# Substitutions in a minibinder against bacterial replicative DNA helicase

The target is a bacterial replicative DNA helicase.

Target sequence: MSDVMADRTPPHNIEAEQAVLGAILIDQDALTSASELLVPDSFYRTKHQKIFEVMLGLSDKGEPIDLVMMTSAMADQGLLEEVGGFLT

Starting binder sequence: NEEEKVKKKLIRTIKRMIKRASKLKKKSKSPLVKKYARRFIKKLENVLALAEKMDHKDRKHALFLLRQFDVEMVGKAHAKAKAEKLANQ

Computed backbone of the complex, before any changes:
């Protein structure tokens, strides 16, 4: 493996991950920019990976990225069941 | 009961976040941060209006989702990310 491997695993910053997801929530045009640089695996926290995946799914369907739509998408996909133990 | 506890927690969480976002909007000197705080408040108000009508499953998902966002960090980081994109263009 090259020394570029260290660059492929950047320092983790949970607050930065929260900020990226929040930016998309507030201005969904930010998802276009974020998706150019990030994939779900880019997020260290599994909960953030799942949220980003939901946002991408809504965007692919042409649906708005807002709290109500995300809640419904998560419920329809059963995502809480997978991460429900992590909420408490 | 559990459903009532989750509903109360959801409503309390949303109201707390609206209050914090309102403070951010008021004290920020950045028009961009003020604009995004205003948008965030509107999205929170939409969820709050539905919180009484949601079933228990939807309330749990809404609460999970809201706990992943920090009002002040969202405003600061979004403004920073937007500025970096503009500087690169």
């Amino acid at each position: 493996m090259s020394d570029v491997m260290a660059d492929r695993t950047p320092p983790h910053n949970i607050e930065a991950e929260q900020a990226v997801l929040g930016a998309i929530l507030i201005d969904q045009d930010a998802l276009t920019s974020a998706s150019e640089l990030l994939v779900p695996d880019s997020f260290y926290r599994t909960k953030h990976q799942k949220i980003f995946e939901v946002m991408l799914g809504l965007s692919d369907k042409g649906e708005p990225i807002d709290l109500v739509m995300m809640t419904s998408a998560m419920a329809d996909q059963g995502l809480l069941e997978e991460v429900g133990g992590f909420l408490t | 009961n559990e459903e009532e506890k989750v509903k109360k927690k959801l409503i309390r969480t949303i109201k707390r976040m609206i209050k914090r976002a309102s403070k951010l909007k008021k004290k920020s000197k950045s028009p961009l941060v003020k604009k995004y705080a205003r948008r965030f408040i509107k999205k929170l108000e939409n969820v709050l209006a539905l919180a009484e009508k949601m079933d228990h499953k939807d309330r749990k998902h809404a609460l999970f989702l809201l706990r992943q966002f920090d009002v002040e960090m969202v405003g600061k980081a979004h403004a920073k990310a937007k500025a970096e994109k503009l500087a690169n263009q």

Every structure and binding outcome described here is computed, not measured.

## The central contacts of binder helices 2 and 3

Leu66Phe replaces a leucine in binder helix 3 that rests against target Leu67. For the binder in complex with the target, this is predicted to be an affinity-reducing change. The variant cannot be placed on the target with confidence, so its contacts are unknown. A rigid aromatic ring may fit this site less well than leucine. The starting design is retained.

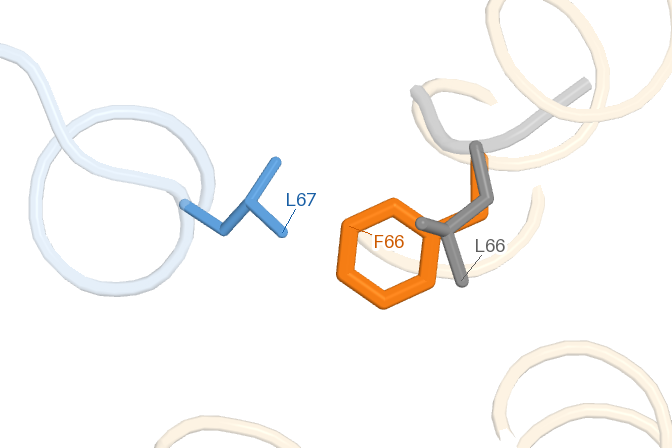
Leu66Phe beside target Leu67, with the old side chain in gray, the new one in orange and target residues in blue. Here and below, any dashes link polar atoms that lie close in one sampled model; the text goes by what most predictions agree on, which may be fewer bonds.

Lys57Val and Phe64Met together alter helix 3, where the lysine touches target Ala75 and the phenylalanine meets target Lys47, Ile51 and Met74. In silico, the pair should lower affinity. No reliable binding geometry emerges. Either the shorter reach of valine or the loss of the ring could be responsible, and neither substitution is kept.

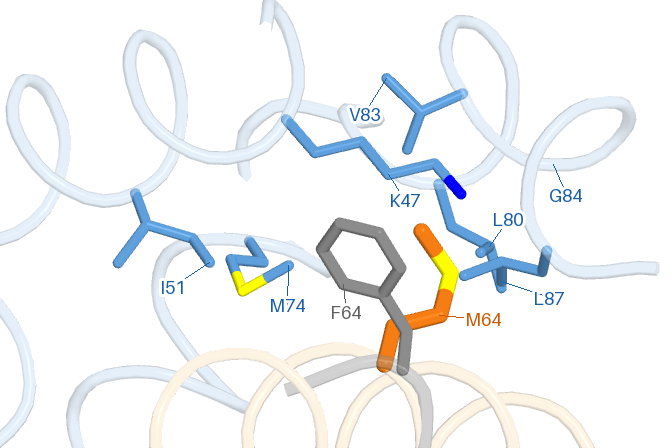
Phe64Met, overlaid on the earlier pose, near target Lys47, Ile51, Met74 and Leu80.

Val47Leu lengthens a helix 2 side chain that contacts target Leu67. In simulations of the complex, the variant is predicted to bind far more favorably than the starting design. The leucine reaches both Leu67 and Val68 of the target, and binder Phe64 gains a contact with target Leu79. The extra carbon probably fills out the packing against this hydrophobic patch. This variant becomes the best design so far.

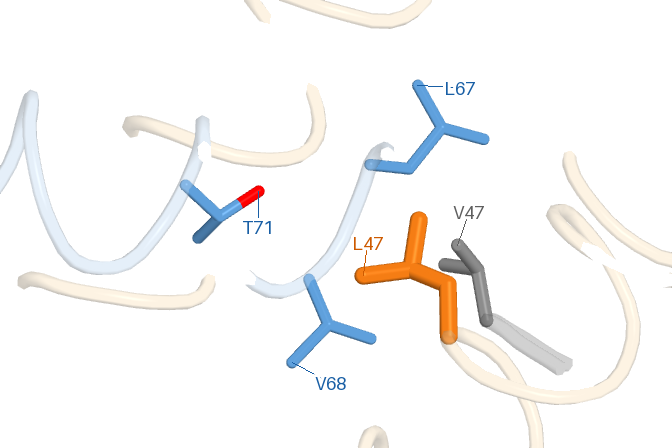
Val47Leu with target Leu67, Val68 and Thr71.

On that background, Phe64His changes the helix 3 ring that now lies against target Lys47, Met74, Leu79 and Leu80. The predicted hold on the target loosens. Histidine retains only Leu80 of these partners, although binder Ala62 picks up target Thr71. A smaller, more polar ring seems a poor match for this largely nonpolar surface, and phenylalanine stays.

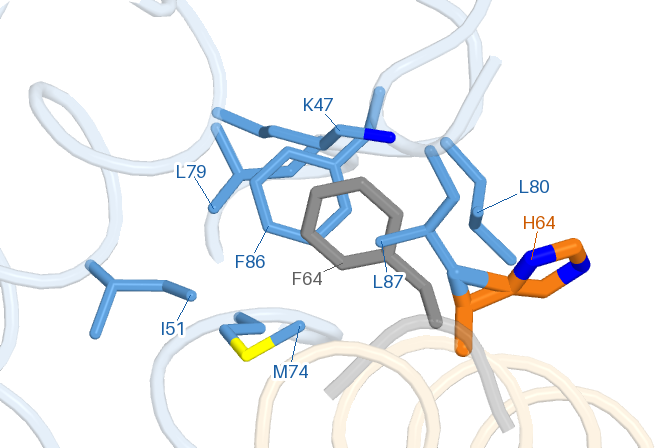
Phe64His among target Lys47, Met74, Leu79 and Leu80.

Leu66Arg puts a charge in place of the helix 3 leucine adjoining target Leu67. In the modelled complex, this is a strongly affinity-reducing change, and it is dropped. The binder's placement is too uncertain to assign contacts, but burying a charge beside a hydrophobic side chain would plausibly be costly.

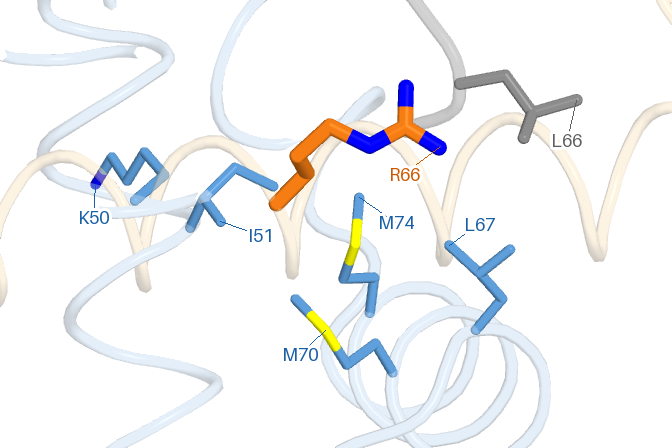
Leu66Arg, overlaid on the earlier pose, near target Leu67, Met70 and Met74.

## The rim around target Ile26 and binder helix 4

Arg39Met is paired with Ala87Ser. The helix 2 arginine touches target Ile26, hydrogen-bonds to its backbone and forms a salt bridge with target Asp27, while the helix 4 alanine has no stable partner. By computation, the pair should leave affinity essentially unaltered. Methionine lies against both of the arginine's partners, and serine grazes target Leu37 and Leu38. Binder Ala62, Lys82 and Glu84 gain contacts with target Thr71, Ala19 and Leu37, respectively. Added packing may offset the lost polar bonds. The pair is not carried forward.

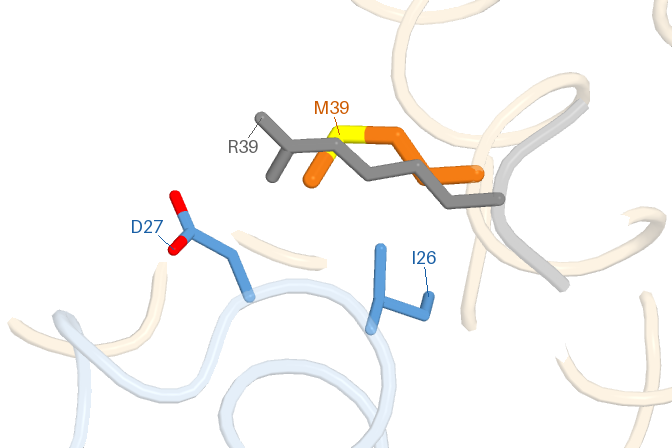
Arg39Met beside target Ile26 and Asp27.

Ala87Trp places a bulky ring at the same unengaged helix 4 position. In simulations, the variant is expected to bind about as favorably as the best design so far. Tryptophan also finds no lasting partner, which probably explains the tolerance. Elsewhere, binder Ala62 gains target Thr71 and binder Arg39 loses its packing against target Ile26. Alanine is retained.

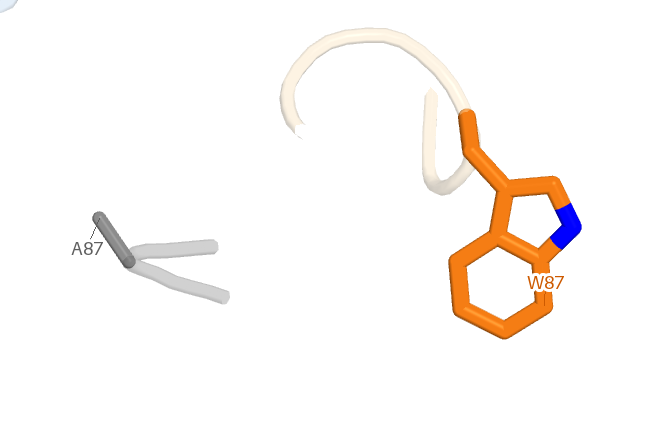
Ala87Trp, with the earlier binder overlaid on the new pose and no target residue near enough to draw.

## Polar and hydrophobic contacts of helices 2 and 3

Lys43Met and Leu65Gln come together. The helix 2 lysine hydrogen-bonds to the backbone of target Leu25 and Ile65 and lies along target Leu25, Asp66 and Leu67. The helix 3 leucine sits among target Ile51, Leu67, Met70 and Met74. With both substitutions, the computed hold loosens greatly, and no dependable pose remains. Lost hydrogen bonds and an amide in a hydrophobic site could each contribute. Both are discarded.

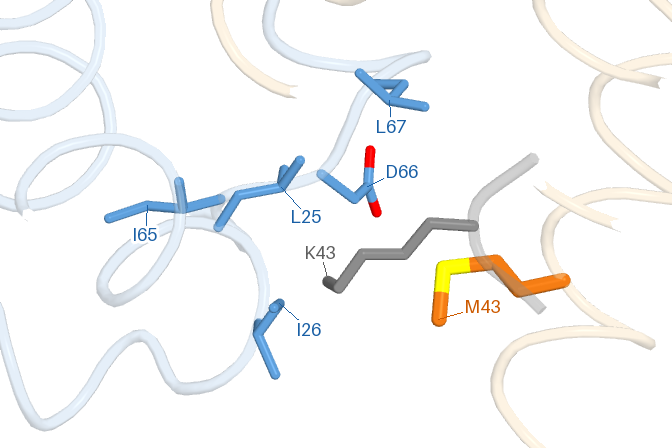
Lys43Met, overlaid on the earlier pose, near target Leu25, Ile65, Asp66 and Leu67.

Lys43Ile replaces the same backbone-bonding lysine, while Gln68Glu alters a helix 3 residue touching target Lys47 and Ile51. The combination is predicted to be strongly affinity-reducing and is not kept. Isoleucine preserves the lysine's packing partners but cannot make its hydrogen bonds. Glutamate adds a salt bridge to target Lys47 and a hydrogen bond to target His48, yet binder Leu44 and Leu66 both lose target Leu67. Removal of the lysine is a likely cause, although no variant isolates it.

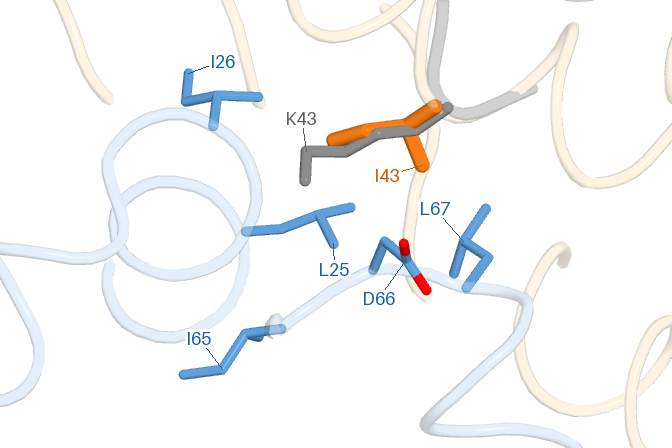
Lys43Ile with target Leu25, Ile65, Asp66 and Leu67.

Arg39Leu and Lys57Asn replace the helix 2 arginine that engages target Ile26 and Asp27 and the helix 3 lysine that bonds to the backbone of target Ala75. In silico, they should not appreciably alter affinity. Leucine still touches target Ile26, as binder Lys43 now does, while asparagine only brushes target Ala75. The lost polar bonds may be worth little because water competes for them. Neither substitution is adopted.

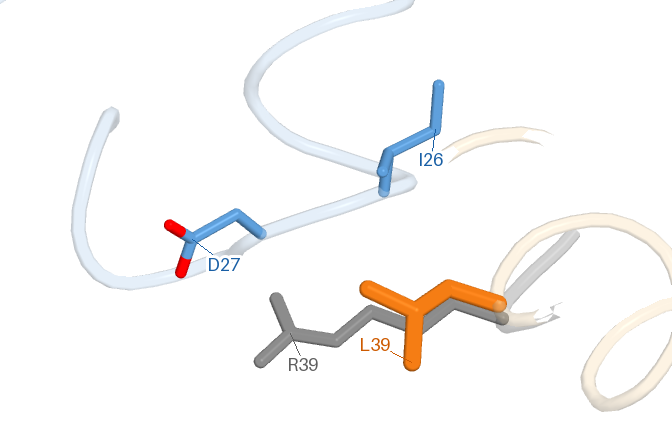
Arg39Leu beside target Ile26 and Asp27.

Phe64Arg exchanges the helix 3 ring contacting target Lys47, Met74, Leu79 and Leu80 for a cation. The variant is predicted to bind far less favorably than the best design so far and is set aside. Arginine makes no persistent contact, and binder Lys57 and His61 lose their hydrogen bonds to the backbone of target Ala75 and Leu80, respectively. Gains elsewhere, including binder Met73 against target Gln18, apparently cannot compensate. A nonpolar surface bordered by target Lys47 probably disfavors positive charge.

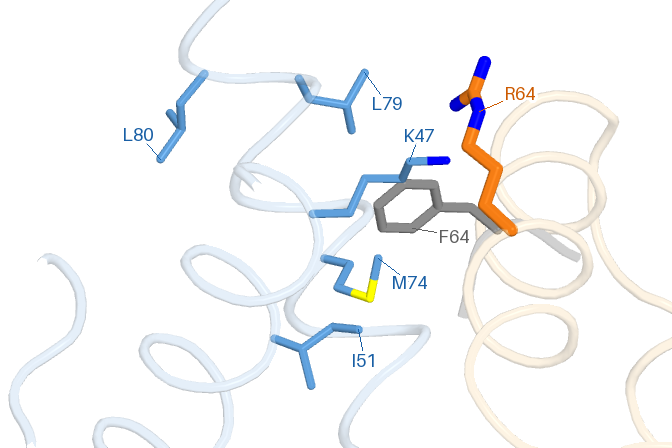
Phe64Arg with target Lys47, Met74, Leu79 and Leu80.

## Binder helix 4 and the preceding loop

Glu84Asp shortens a helix 4 residue with no consistent target contact. The modelled hold is essentially unchanged. Aspartate likewise stays unengaged, although binder Ala62 gains target Thr71. Conserving the charge outside the interface presumably matters little, and glutamate remains.

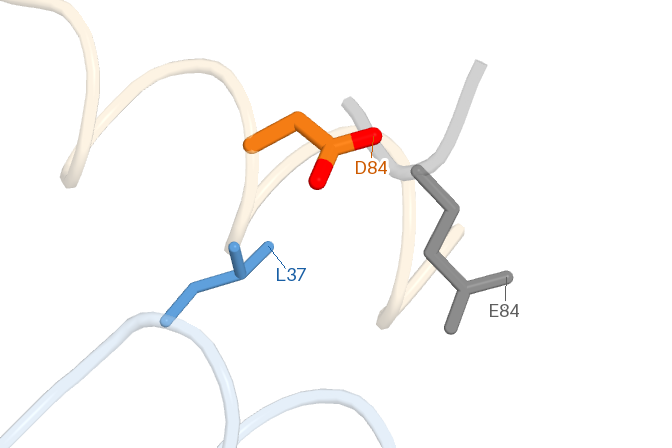
Glu84Asp near target Leu37, with the earlier binder overlaid on the new pose.

Arg67Glu in helix 3 and Gly75Val in helix 4 change two residues that lack stable target partners. For the complex, this is predicted to be an affinity-enhancing change. Glutamate stays unengaged and valine just reaches target Ile26. Binder Tyr36 now touches and hydrogen-bonds to target Asp27, binder Ala62 gains target Thr71, and binder Arg39 loses packing against target Ile26. The direct contacts explain little. Replacing glycine may steady the helix, but the two effects cannot be separated. Both substitutions join Val47Leu in the best design so far.

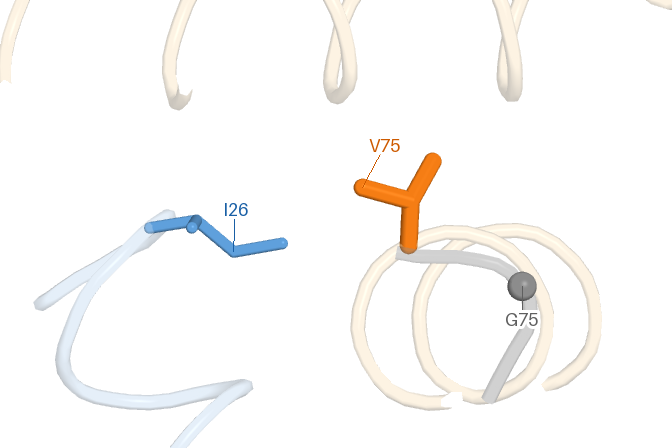
Gly75Val beside target Ile26.

Ala62Thr alters the helix 3 alanine against target Thr71, and His78Arg replaces a helix 4 histidine that touches target Ala23, Ile26 and Asp27, hydrogen-bonding to the last. In silico, the pair should lower affinity sharply. Threonine hydrogen-bonds to target Thr71, while arginine forms a salt bridge with target Asp27 but leaves Ile26. Binder Tyr36 and Arg39 lose hydrogen bonds, and binder Phe40 loses target Leu25. Either larger side chain may displace its neighbors, so that the new bonds come at a net cost. Neither is kept.

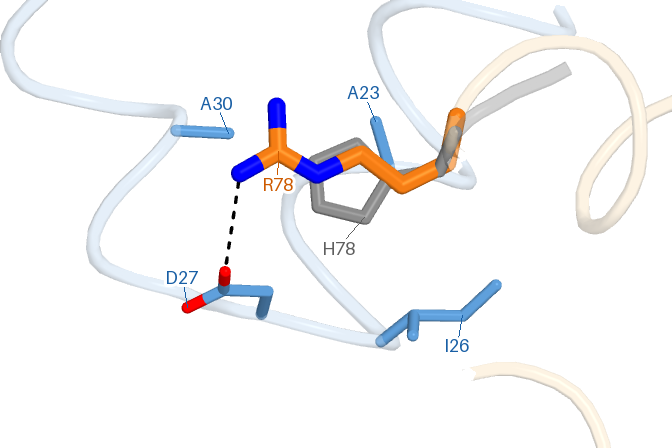
His78Arg with target Ala23, Ile26, Asp27 and Ala30.

Phe69Ser changes the binder loop residue covering target Leu21, Gly22 and Leu25. In simulations, the variant is predicted to bind less favorably than the best design so far. Serine scarcely reaches target Leu25, binder Phe40 loses that residue, and binder Lys43 loses its bonds to the target backbone. The ring, which is retained, probably both fills the space over the glycine and supports neighboring contacts.

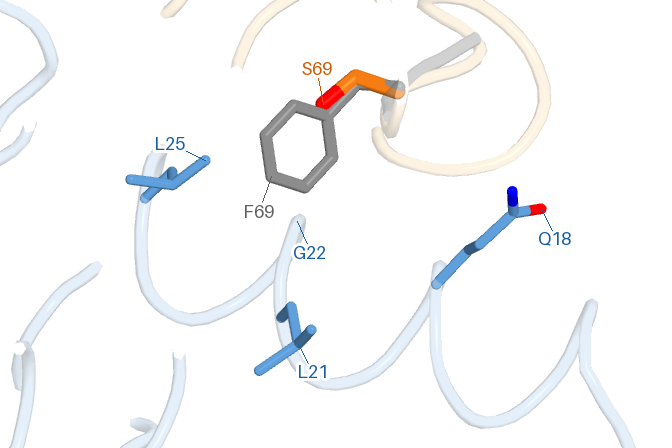
Phe69Ser with target Gln18, Leu21, Gly22 and Leu25.

Lys60Leu replaces a helix 3 lysine that skims target Leu80, and Val74Thr replaces a helix 4 valine against target Gly22 and Ile26. The predicted hold stays about the same. Leucine meets target Leu87, and threonine, similar in shape to valine, keeps both partners. Binder Phe64 loses target Leu87 and binder Ala62 loses target Thr71, suggesting that contacts are merely traded. The pair is not adopted.

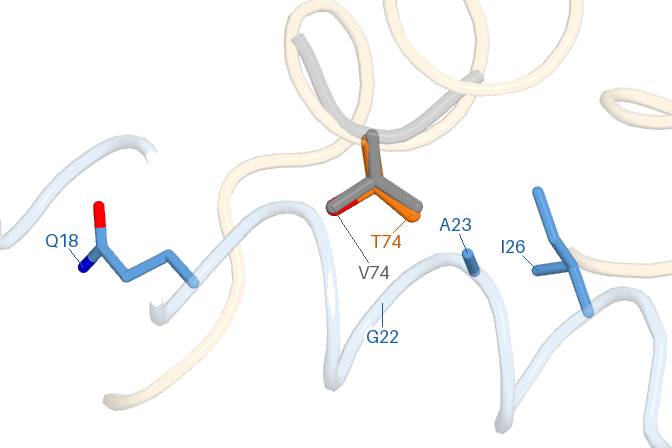
Val74Thr with target Gln18, Gly22, Ala23 and Ile26.

## Binder helix 3 around target Met74 and Ala75

Phe64Leu replaces the ring that now contacts target Lys47, Ile51, Met74, Leu79, Leu80 and Leu87. In the computed complex, this is an affinity-neutral change. Leucine keeps target Lys47, Met74 and Leu80, and binder Gln68 gains a hydrogen bond to target His48. Set beside histidine and arginine, this suggests that nonpolar bulk matters more than aromaticity. Methionine remains ambiguous because it came with Lys57Val. Phenylalanine stays.

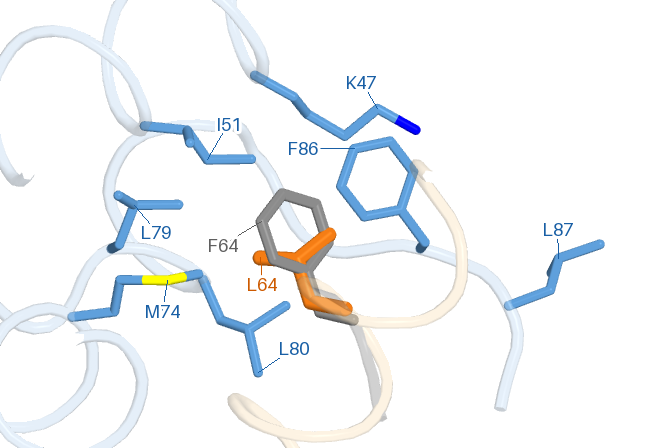
Phe64Leu among target Lys47, Ile51, Met74, Leu79, Leu80 and Leu87.

Lys57Arg conserves the charge of the residue that touches target Ala75 and bonds to its backbone. By computation, it should make little difference to affinity. Arginine preserves both interactions and adds a salt bridge to target Glu81, which is perhaps too exposed to contribute much. Lysine is retained.

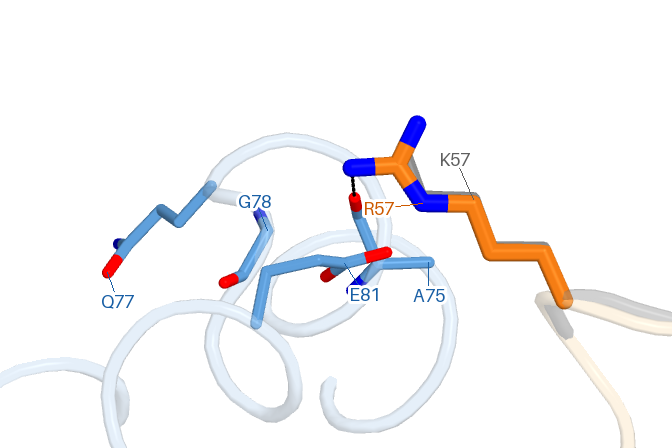
Lys57Arg with target Ala75, Gln77, Gly78 and Glu81.

Pro31Lys changes a helix 2 residue with no lasting target contact, and Asp58Ser changes a helix 3 residue lightly touching target Thr71 and Ala75. The modelled variant binds about as favorably as the best design so far. Lysine finds no partner and serine keeps the same marginal contacts, consistent with both positions being peripheral. Neither is carried forward.

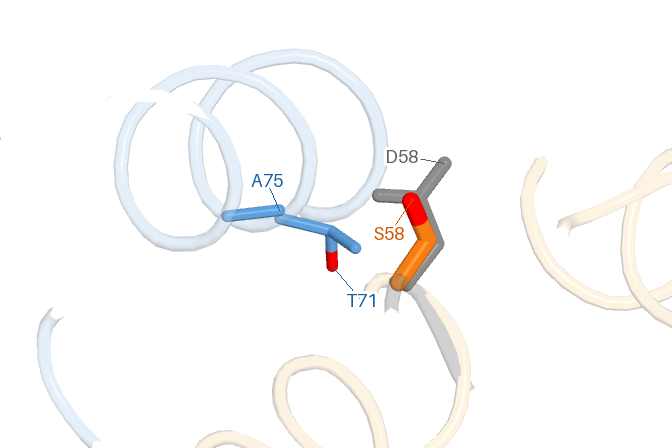
Asp58Ser near target Thr71 and Ala75.

## The whole interface

The best design overall carries Val47Leu, Arg67Glu and Gly75Val. It is predicted to bind far more favorably than the start, with a confidently modelled interface.

Final binder sequence: NEEEKVKKKLIRTIKRMIKRASKLKKKSKSPLVKKYARRFIKKLENLLALAEKMDHKDRKHALFLLEQFDVEMVVKAHAKAKAEKLANQ

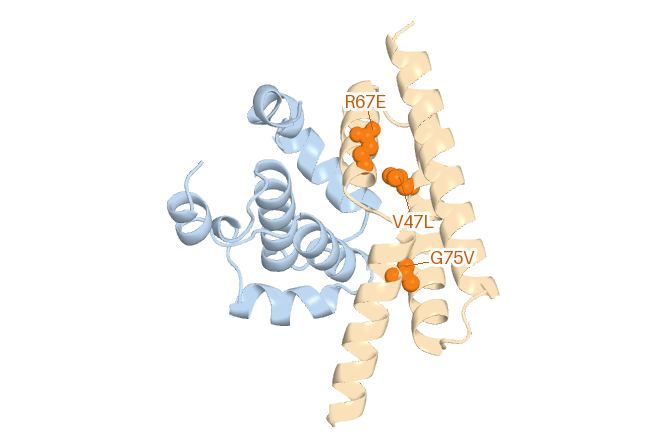
The final complex, with the target in pale blue, the binder in pale orange and side chains that differ from the start as orange spheres.

The predictions favor a closely fitted hydrophobic core. Binder position 47 prefers leucine to valine against target Leu67 and Val68, and position 66 prefers leucine to phenylalanine or arginine. Position 64 accepts phenylalanine or leucine against target Met74 and Leu80, while position 69 favors phenylalanine over serine above target Gly22.

Paired substitutions, which give less certain evidence, support keeping binder Lys43 for its bonds to the target backbone, Leu65 for hydrophobic packing, and Ala62 and His78 for their fit. They also favor Glu67 together with Val75 in the binder.

Binder positions 31, 39, 58, 60, 84 and 87 tolerate the substitutions tried, as does 74 with threonine and 57 with arginine or asparagine. The changes to avoid are polar or charged side chains in the core and new salt bridges gained at the expense of existing contacts. No variant that adds a salt bridge improves predicted binding.